User: Which surface of the regulatory protein GemA, from Pseudomonadota, does this 68-residue minibinder cover?

Target: MTDRRRAMIGKLHVARQQIGMAEEDYRAMLARVGEGKTSSTTLTLPQLDRALAEMKRLGFVPKPPQKAGKRPTPTDERERYMAKVEALLADAGRPWEYADATAKRMYQIDKVAWLDLAQLRSLMVALEIEARRHGRGTEPWEK

Starting binder: QLSDRFSPEQLERFARLVGRMQGRPEPASDEDVEYHMDGFHPLLEGWSSDEFDEFLDDFEEIVNRYFN

Advisor: It covers a largely helical face, where the target's nonpolar M106, M124, V125, A126 and I129 lie among charged residues such as K84, R105, R121, E128 and R132. The binder meets it mainly with helices 2 and 3. All structures and changes in binding here are computed predictions, unconfirmed by measurement.

User: How does P42D affect recognition of the target?

Advisor: P42, in binder helix 2, rests against target R105 and makes a backbone hydrogen bond with it. Predicted recognition looks essentially the same, so the starting design remains the current lead. The aspartate forms a salt bridge with R105, which may only repay the cost of taking both charges partly out of water.

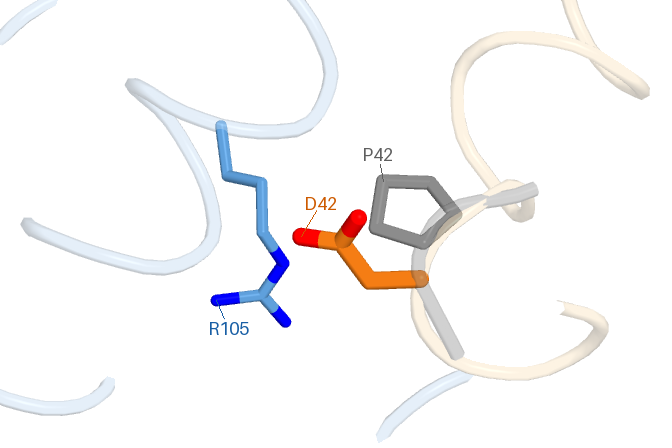
P42D beside target R105, with the old binder laid onto the new pose, the old side chain gray, the new one orange and target residues blue. Throughout, dashed lines are the polar contacts of just the one model drawn; the text counts only contacts that most of the models share.

User: Is the binder improved by R65K?

Advisor: R65, in helix 3, sits near another positive residue, target R132. It appears not; predicted binding is about the same. Lysine lies close to both K84 and R132 of the target, so any repulsion probably persists.

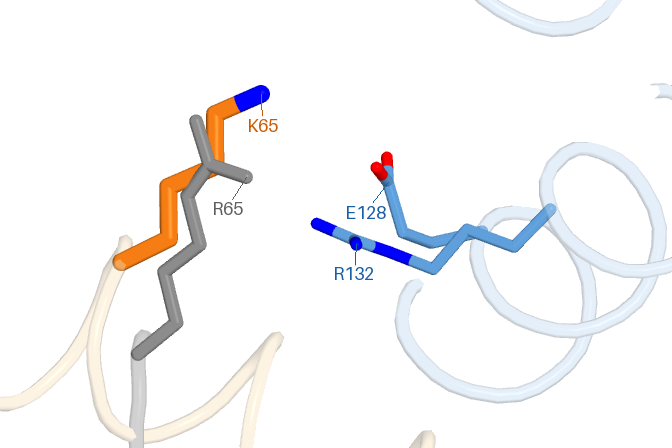
R65K with target E128 and R132.

User: Does the F59L variant represent an improvement?

Advisor: F59, in helix 3, lies against target V125. The prediction is a regression. Leucine only grazes that valine, which suggests that the smaller side chain lacks the reach to cover this nonpolar spot.

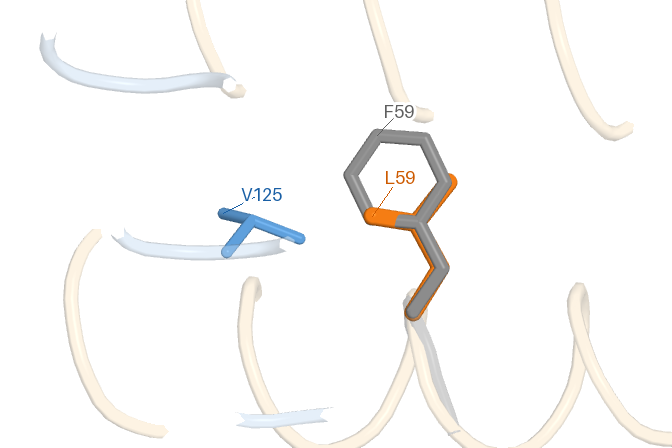
F59L near target V125, with the old binder laid onto the new pose.

User: What does D32E do to recognition?

Advisor: D32, in helix 2, has no lasting contact with the target. Predicted recognition improves, and this variant becomes the current lead. Glutamate makes no lasting contact either, but binder Q22 now touches target A118 and hydrogen-bonds to R121, so the benefit may be indirect.

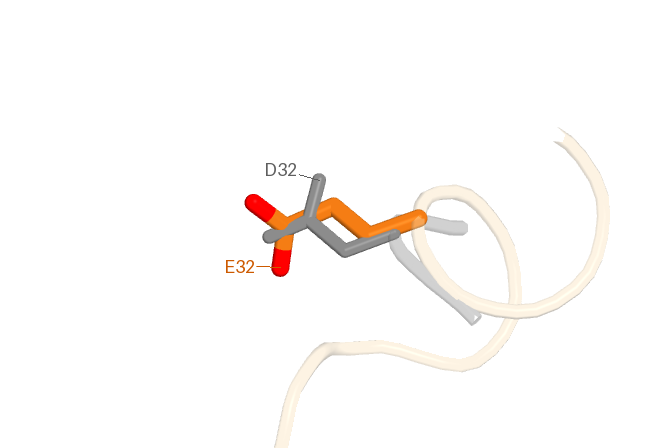
D32E, with no target residue close enough to draw.

User: Does adding G39A improve the binder?

Advisor: G39, in helix 2, just brushes target M106 and Y107. It appears not; modelled binding worsens. The binder adopts a different pose, in which alanine has no stable target contact. Possibly the original arrangement leaves too little room for even a methyl group.

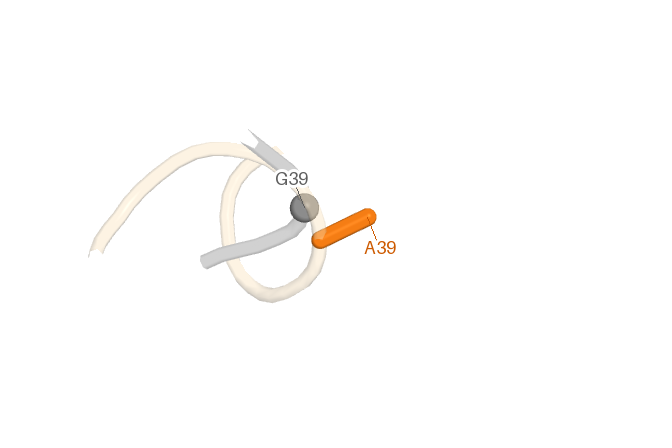
G39A, with the old binder laid onto the new pose and no target residue near enough to show.

User: Is F67E an improvement on the current lead?

Advisor: F67, in helix 3, nestles against target Y81, R121 and M124. No, this is a predicted regression. Glutamate loses those contacts, and binder Y66 loses its hydrogen bond to target K84. New salt bridges, from binder D58 to target R132 and binder R65 to target E128, apparently cannot make up for the ring.

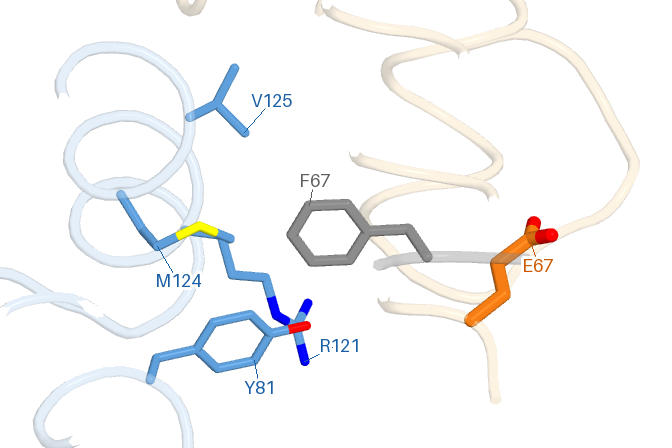
F67E with target Y81, R121, M124 and V125.

User: Can you help me understand the effect of Q22Y?

Advisor: Q22, in helix 1, touches target A118 and R121 and hydrogen-bonds to the latter. Predicted recognition suffers greatly. No reliable pose emerges, so the new contacts are unknown. The bulky ring may fail to fit where the slimmer amide makes its hydrogen bond.

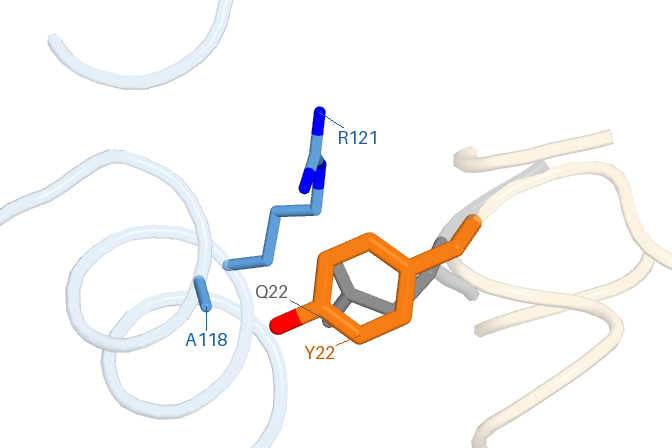
Q22Y near target A118 and R121, with the variant laid onto the earlier design's pose.

User: Is the binder improved by W47L?

Advisor: W47, in a loop, leans on target R133 and W141. The predictions favor the mutation, and the current lead becomes D32E+W47L. Leucine has no persistent target contact. Binder L43 trades target M106 for A126, and binder Q22 loses its contact with target A118. These changes do not readily explain the gain.

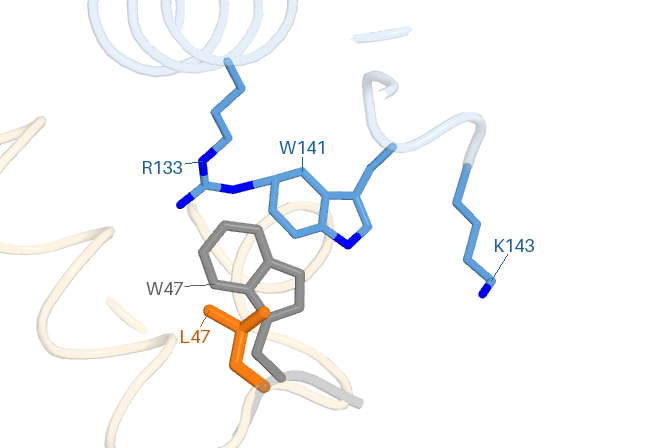
W47L with target R133, W141 and K143.

User: Does F40S represent an improvement?

Advisor: F40, in helix 2, sits among target M106, S122, V125 and A126. No, it is a large predicted regression, and the binder cannot be placed with confidence. Small, polar serine probably leaves bare a hydrophobic patch that helps anchor the complex.

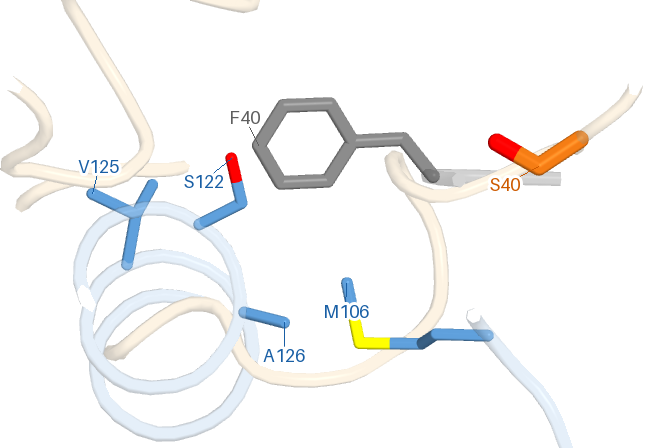
F40S with target M106, S122, V125 and A126, the variant laid onto the earlier design's pose.

User: How does recognition respond to I62E?

Advisor: I62, in helix 3, fits against target V125, E128, I129 and R132. Predicted recognition suffers severely. Glutamate gains a salt bridge with R132, but loses V125 and I129 and brings its negative charge up to E128. Repulsion and lost nonpolar packing likely outweigh both the bridge and the new contacts from binder M21 and Q22.

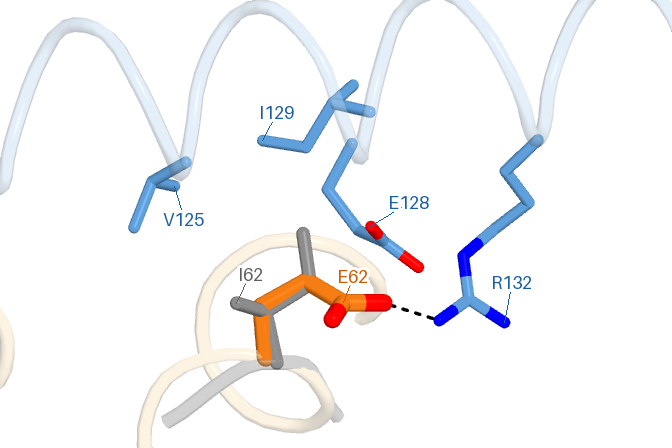
I62E among target V125, E128, I129 and R132.

User: Does F67V make a better binder?

Advisor: This step again replaces the ring that meets target Y81, R121 and M124. It appears not; computed binding is far worse. Valine only skims those residues, and binder F40 loses contact with target M106. Being hydrophobic seems insufficient when the side chain is this short.

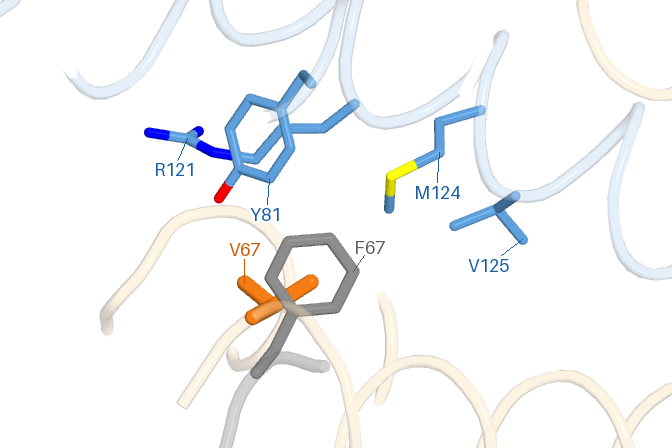
F67V with target Y81, R121, M124 and V125.

User: Is the F67L variant an improvement?

Advisor: The current lead still has F67 against target Y81, R121 and M124. No, a regression is predicted. Leucine reaches Y81 and M124 but misses R121, and binder Y66 loses contact with target M124. Leucine's extra length may explain why it costs less than valine.

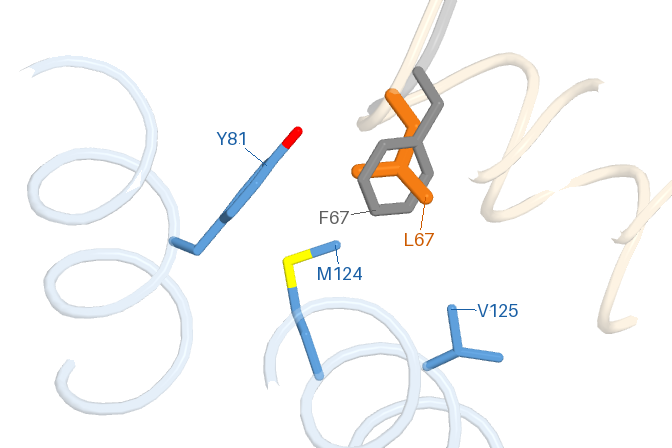
F67L with target Y81, M124 and V125, the old binder laid onto the new pose.

User: What is the effect of R65E on recognition?

Advisor: This mutation reverses the positive charge next to target R132. Predicted recognition looks essentially the same, and the current lead keeps R65. Glutamate forms a salt bridge with R132, and the pose shifts. Since arginine, lysine and glutamate fare alike, charge here seems to matter little, perhaps because water screens it.

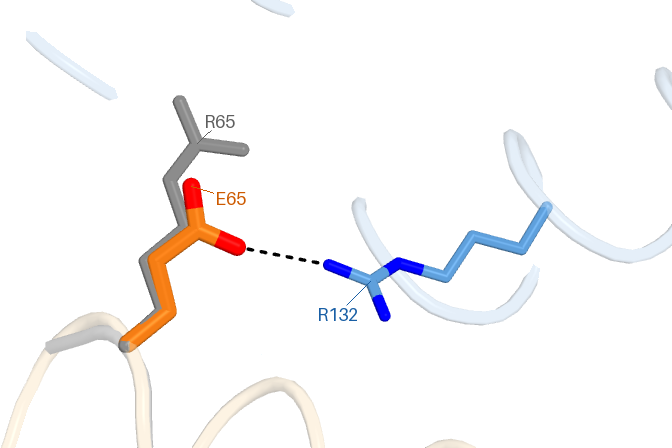
R65E beside target R132, with the old binder laid onto the new pose.

User: Is the binder improved by F67I?

Advisor: Isoleucine replaces the ring lying against target Y81, R121 and M124. It appears not; predicted binding worsens. The new side chain touches the same residues, so the contacts alone do not explain the loss. Taken with glutamate, valine and leucine, it suggests that the site prefers a broad, flat aromatic surface.

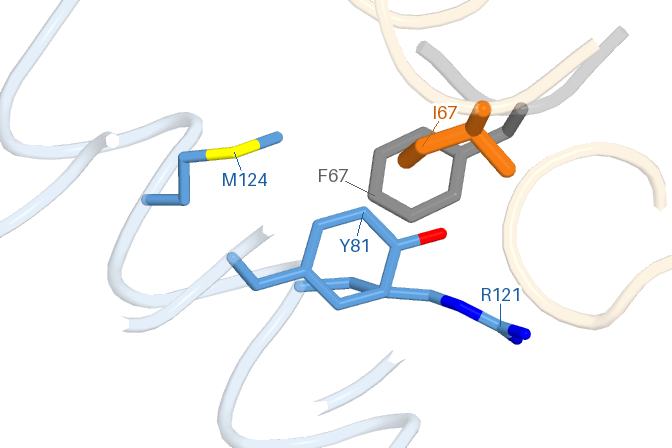
F67I with target Y81, R121 and M124, the old binder laid onto the new pose.

User: Does R24Y represent an improvement?

Advisor: R24 lies in a binder loop without any sustained target contact. Yes, an improvement is predicted, making R24Y+D32E+W47L the current lead. Tyrosine has no sustained contact either, but the pose shifts. Binder M21 gains contact with target S122 and V125, and binder Q22 hydrogen-bonds to the backbone of target A118. The loop may be helping to seat helix 1.

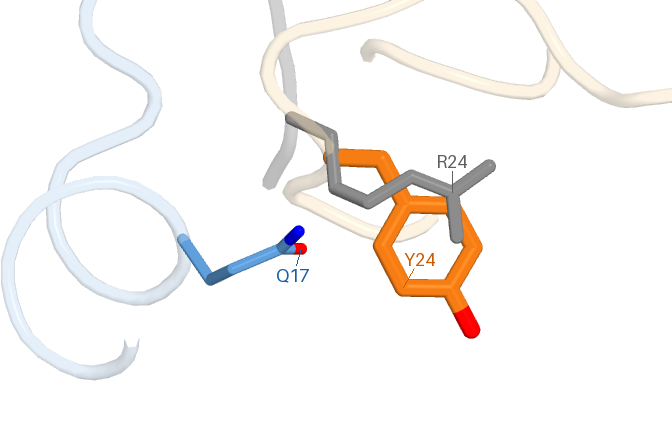
R24Y with target Q17, the old binder laid onto the new pose.

User: How does I62M affect recognition?

Advisor: I62, in helix 3, contacts target V125, E128, I129 and R132. Modelled recognition suffers badly. Methionine keeps the other partners but loses I129, and the pose shifts. Binder M21 also leaves target V125, and binder Q22 loses its hydrogen bond to the backbone of target A118. With both glutamate and methionine missing I129, isoleucine's compact, branched shape seems to matter as well as its nonpolar character.

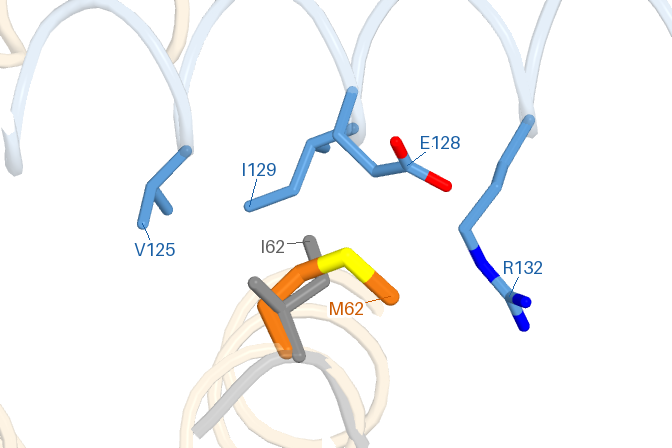
I62M among target V125, E128, I129 and R132, with the old binder laid onto the new pose.

User: Is the binder improved by M21F?

Advisor: M21, in helix 1, lies along target R121, S122 and V125. It appears not; predicted binding worsens. Phenylalanine keeps those partners, but the pose shifts and binder Q22 loses its hydrogen bonds to target A118 and R121. The rigid ring may displace its neighbour where flexible methionine accommodates it.

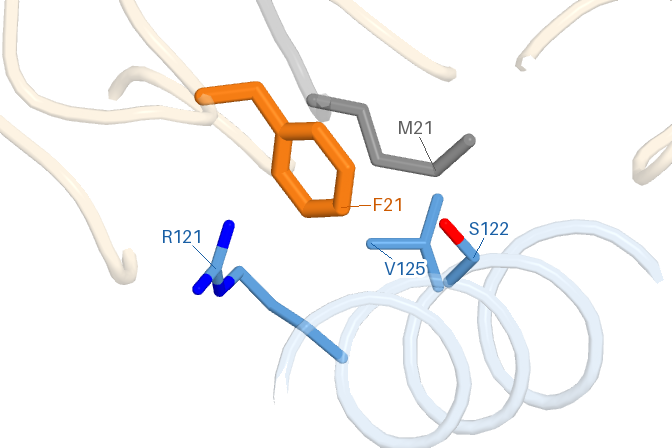
M21F with target R121, S122 and V125.

User: Does the Y35A variant represent an improvement?

Advisor: Y35, in helix 2, rests on target Y107 and hydrogen-bonds to Q119. Yes, it is a predicted improvement, and Y35A joins the current lead. Alanine makes no lasting target contact, and the pose shifts. The contacts do not account for the gain, though removing the bulky ring may let the rest of the binder settle more comfortably.

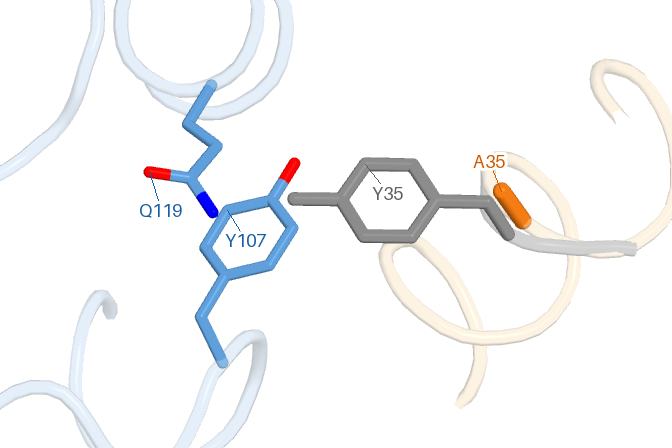
Y35A with target Y107 and Q119.

User: What does L43W do to recognition?

Advisor: L43, in helix 2, touches target A126 and makes a backbone hydrogen bond with R133. Predicted recognition looks essentially the same, so the current lead keeps leucine. Tryptophan retains both interactions and also reaches target T102 and M106, while binder P42 loses its contact with M106. There seems to be room for a larger side chain, but the gains and losses may cancel.

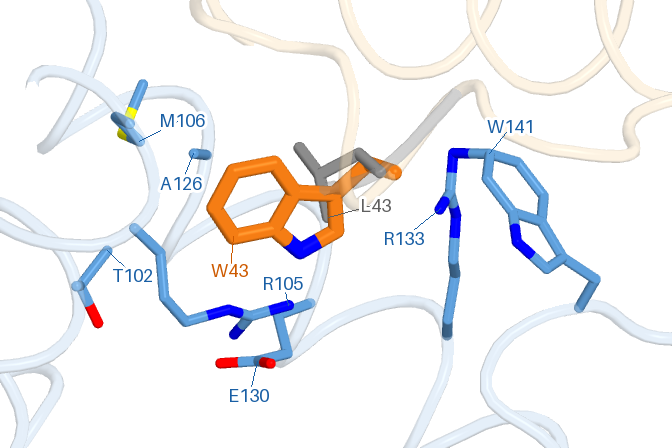
L43W with target T102, R105, M106, A126, E130, R133 and W141.

User: Which design comes out best overall?

Advisor: It is R24Y+D32E+Y35A+W47L, which is predicted to bind far better than the starting design, with a confidently modelled interface.

Final binder: QLSDRFSPEQLERFARLVGRMQGYPEPASDEEVEAHMDGFHPLLEGLSSDEFDEFLDDFEEIVNRYFN

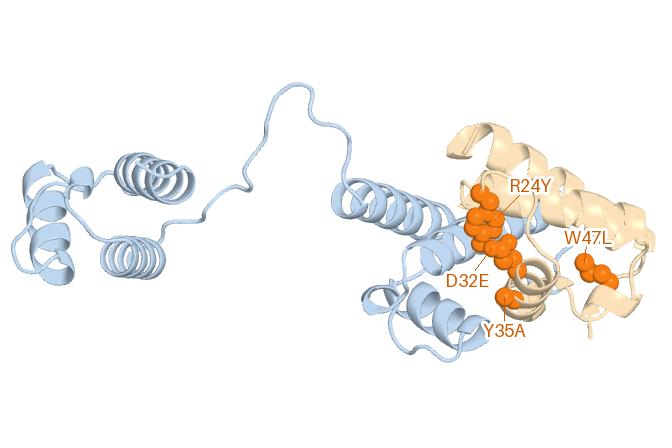
The whole final complex, with the target pale blue, the binder pale orange and the side chains of R24Y+D32E+Y35A+W47L as orange spheres.

User: What does this target want from a binder?

Advisor: The predictions favor a closely fitted nonpolar core around target V125. On the binder, that means an aromatic F40 over target M106 and A126, an aromatic F59 reaching V125, a branched I62 against target I129, and an aromatic F67 beside target Y81, R121 and M124. In helix 1, they favor a flexible M21 next to a slim, polar Q22 that hydrogen-bonds to target A118 and R121.

Outside that core, they favor tyrosine at binder position 24, glutamate at 32, and the smaller alanine and leucine at 35 and 47. None of these keeps a lasting target contact, so their benefit is probably indirect. New salt bridges from positions 42 and 65, or extra bulk at 43, bring no clear predicted gain.

The changes to avoid are replacing the core rings with smaller side chains, putting a negative charge at 62 or 67, trading isoleucine for methionine at 62, introducing rings at 21 or 22, and enlarging G39.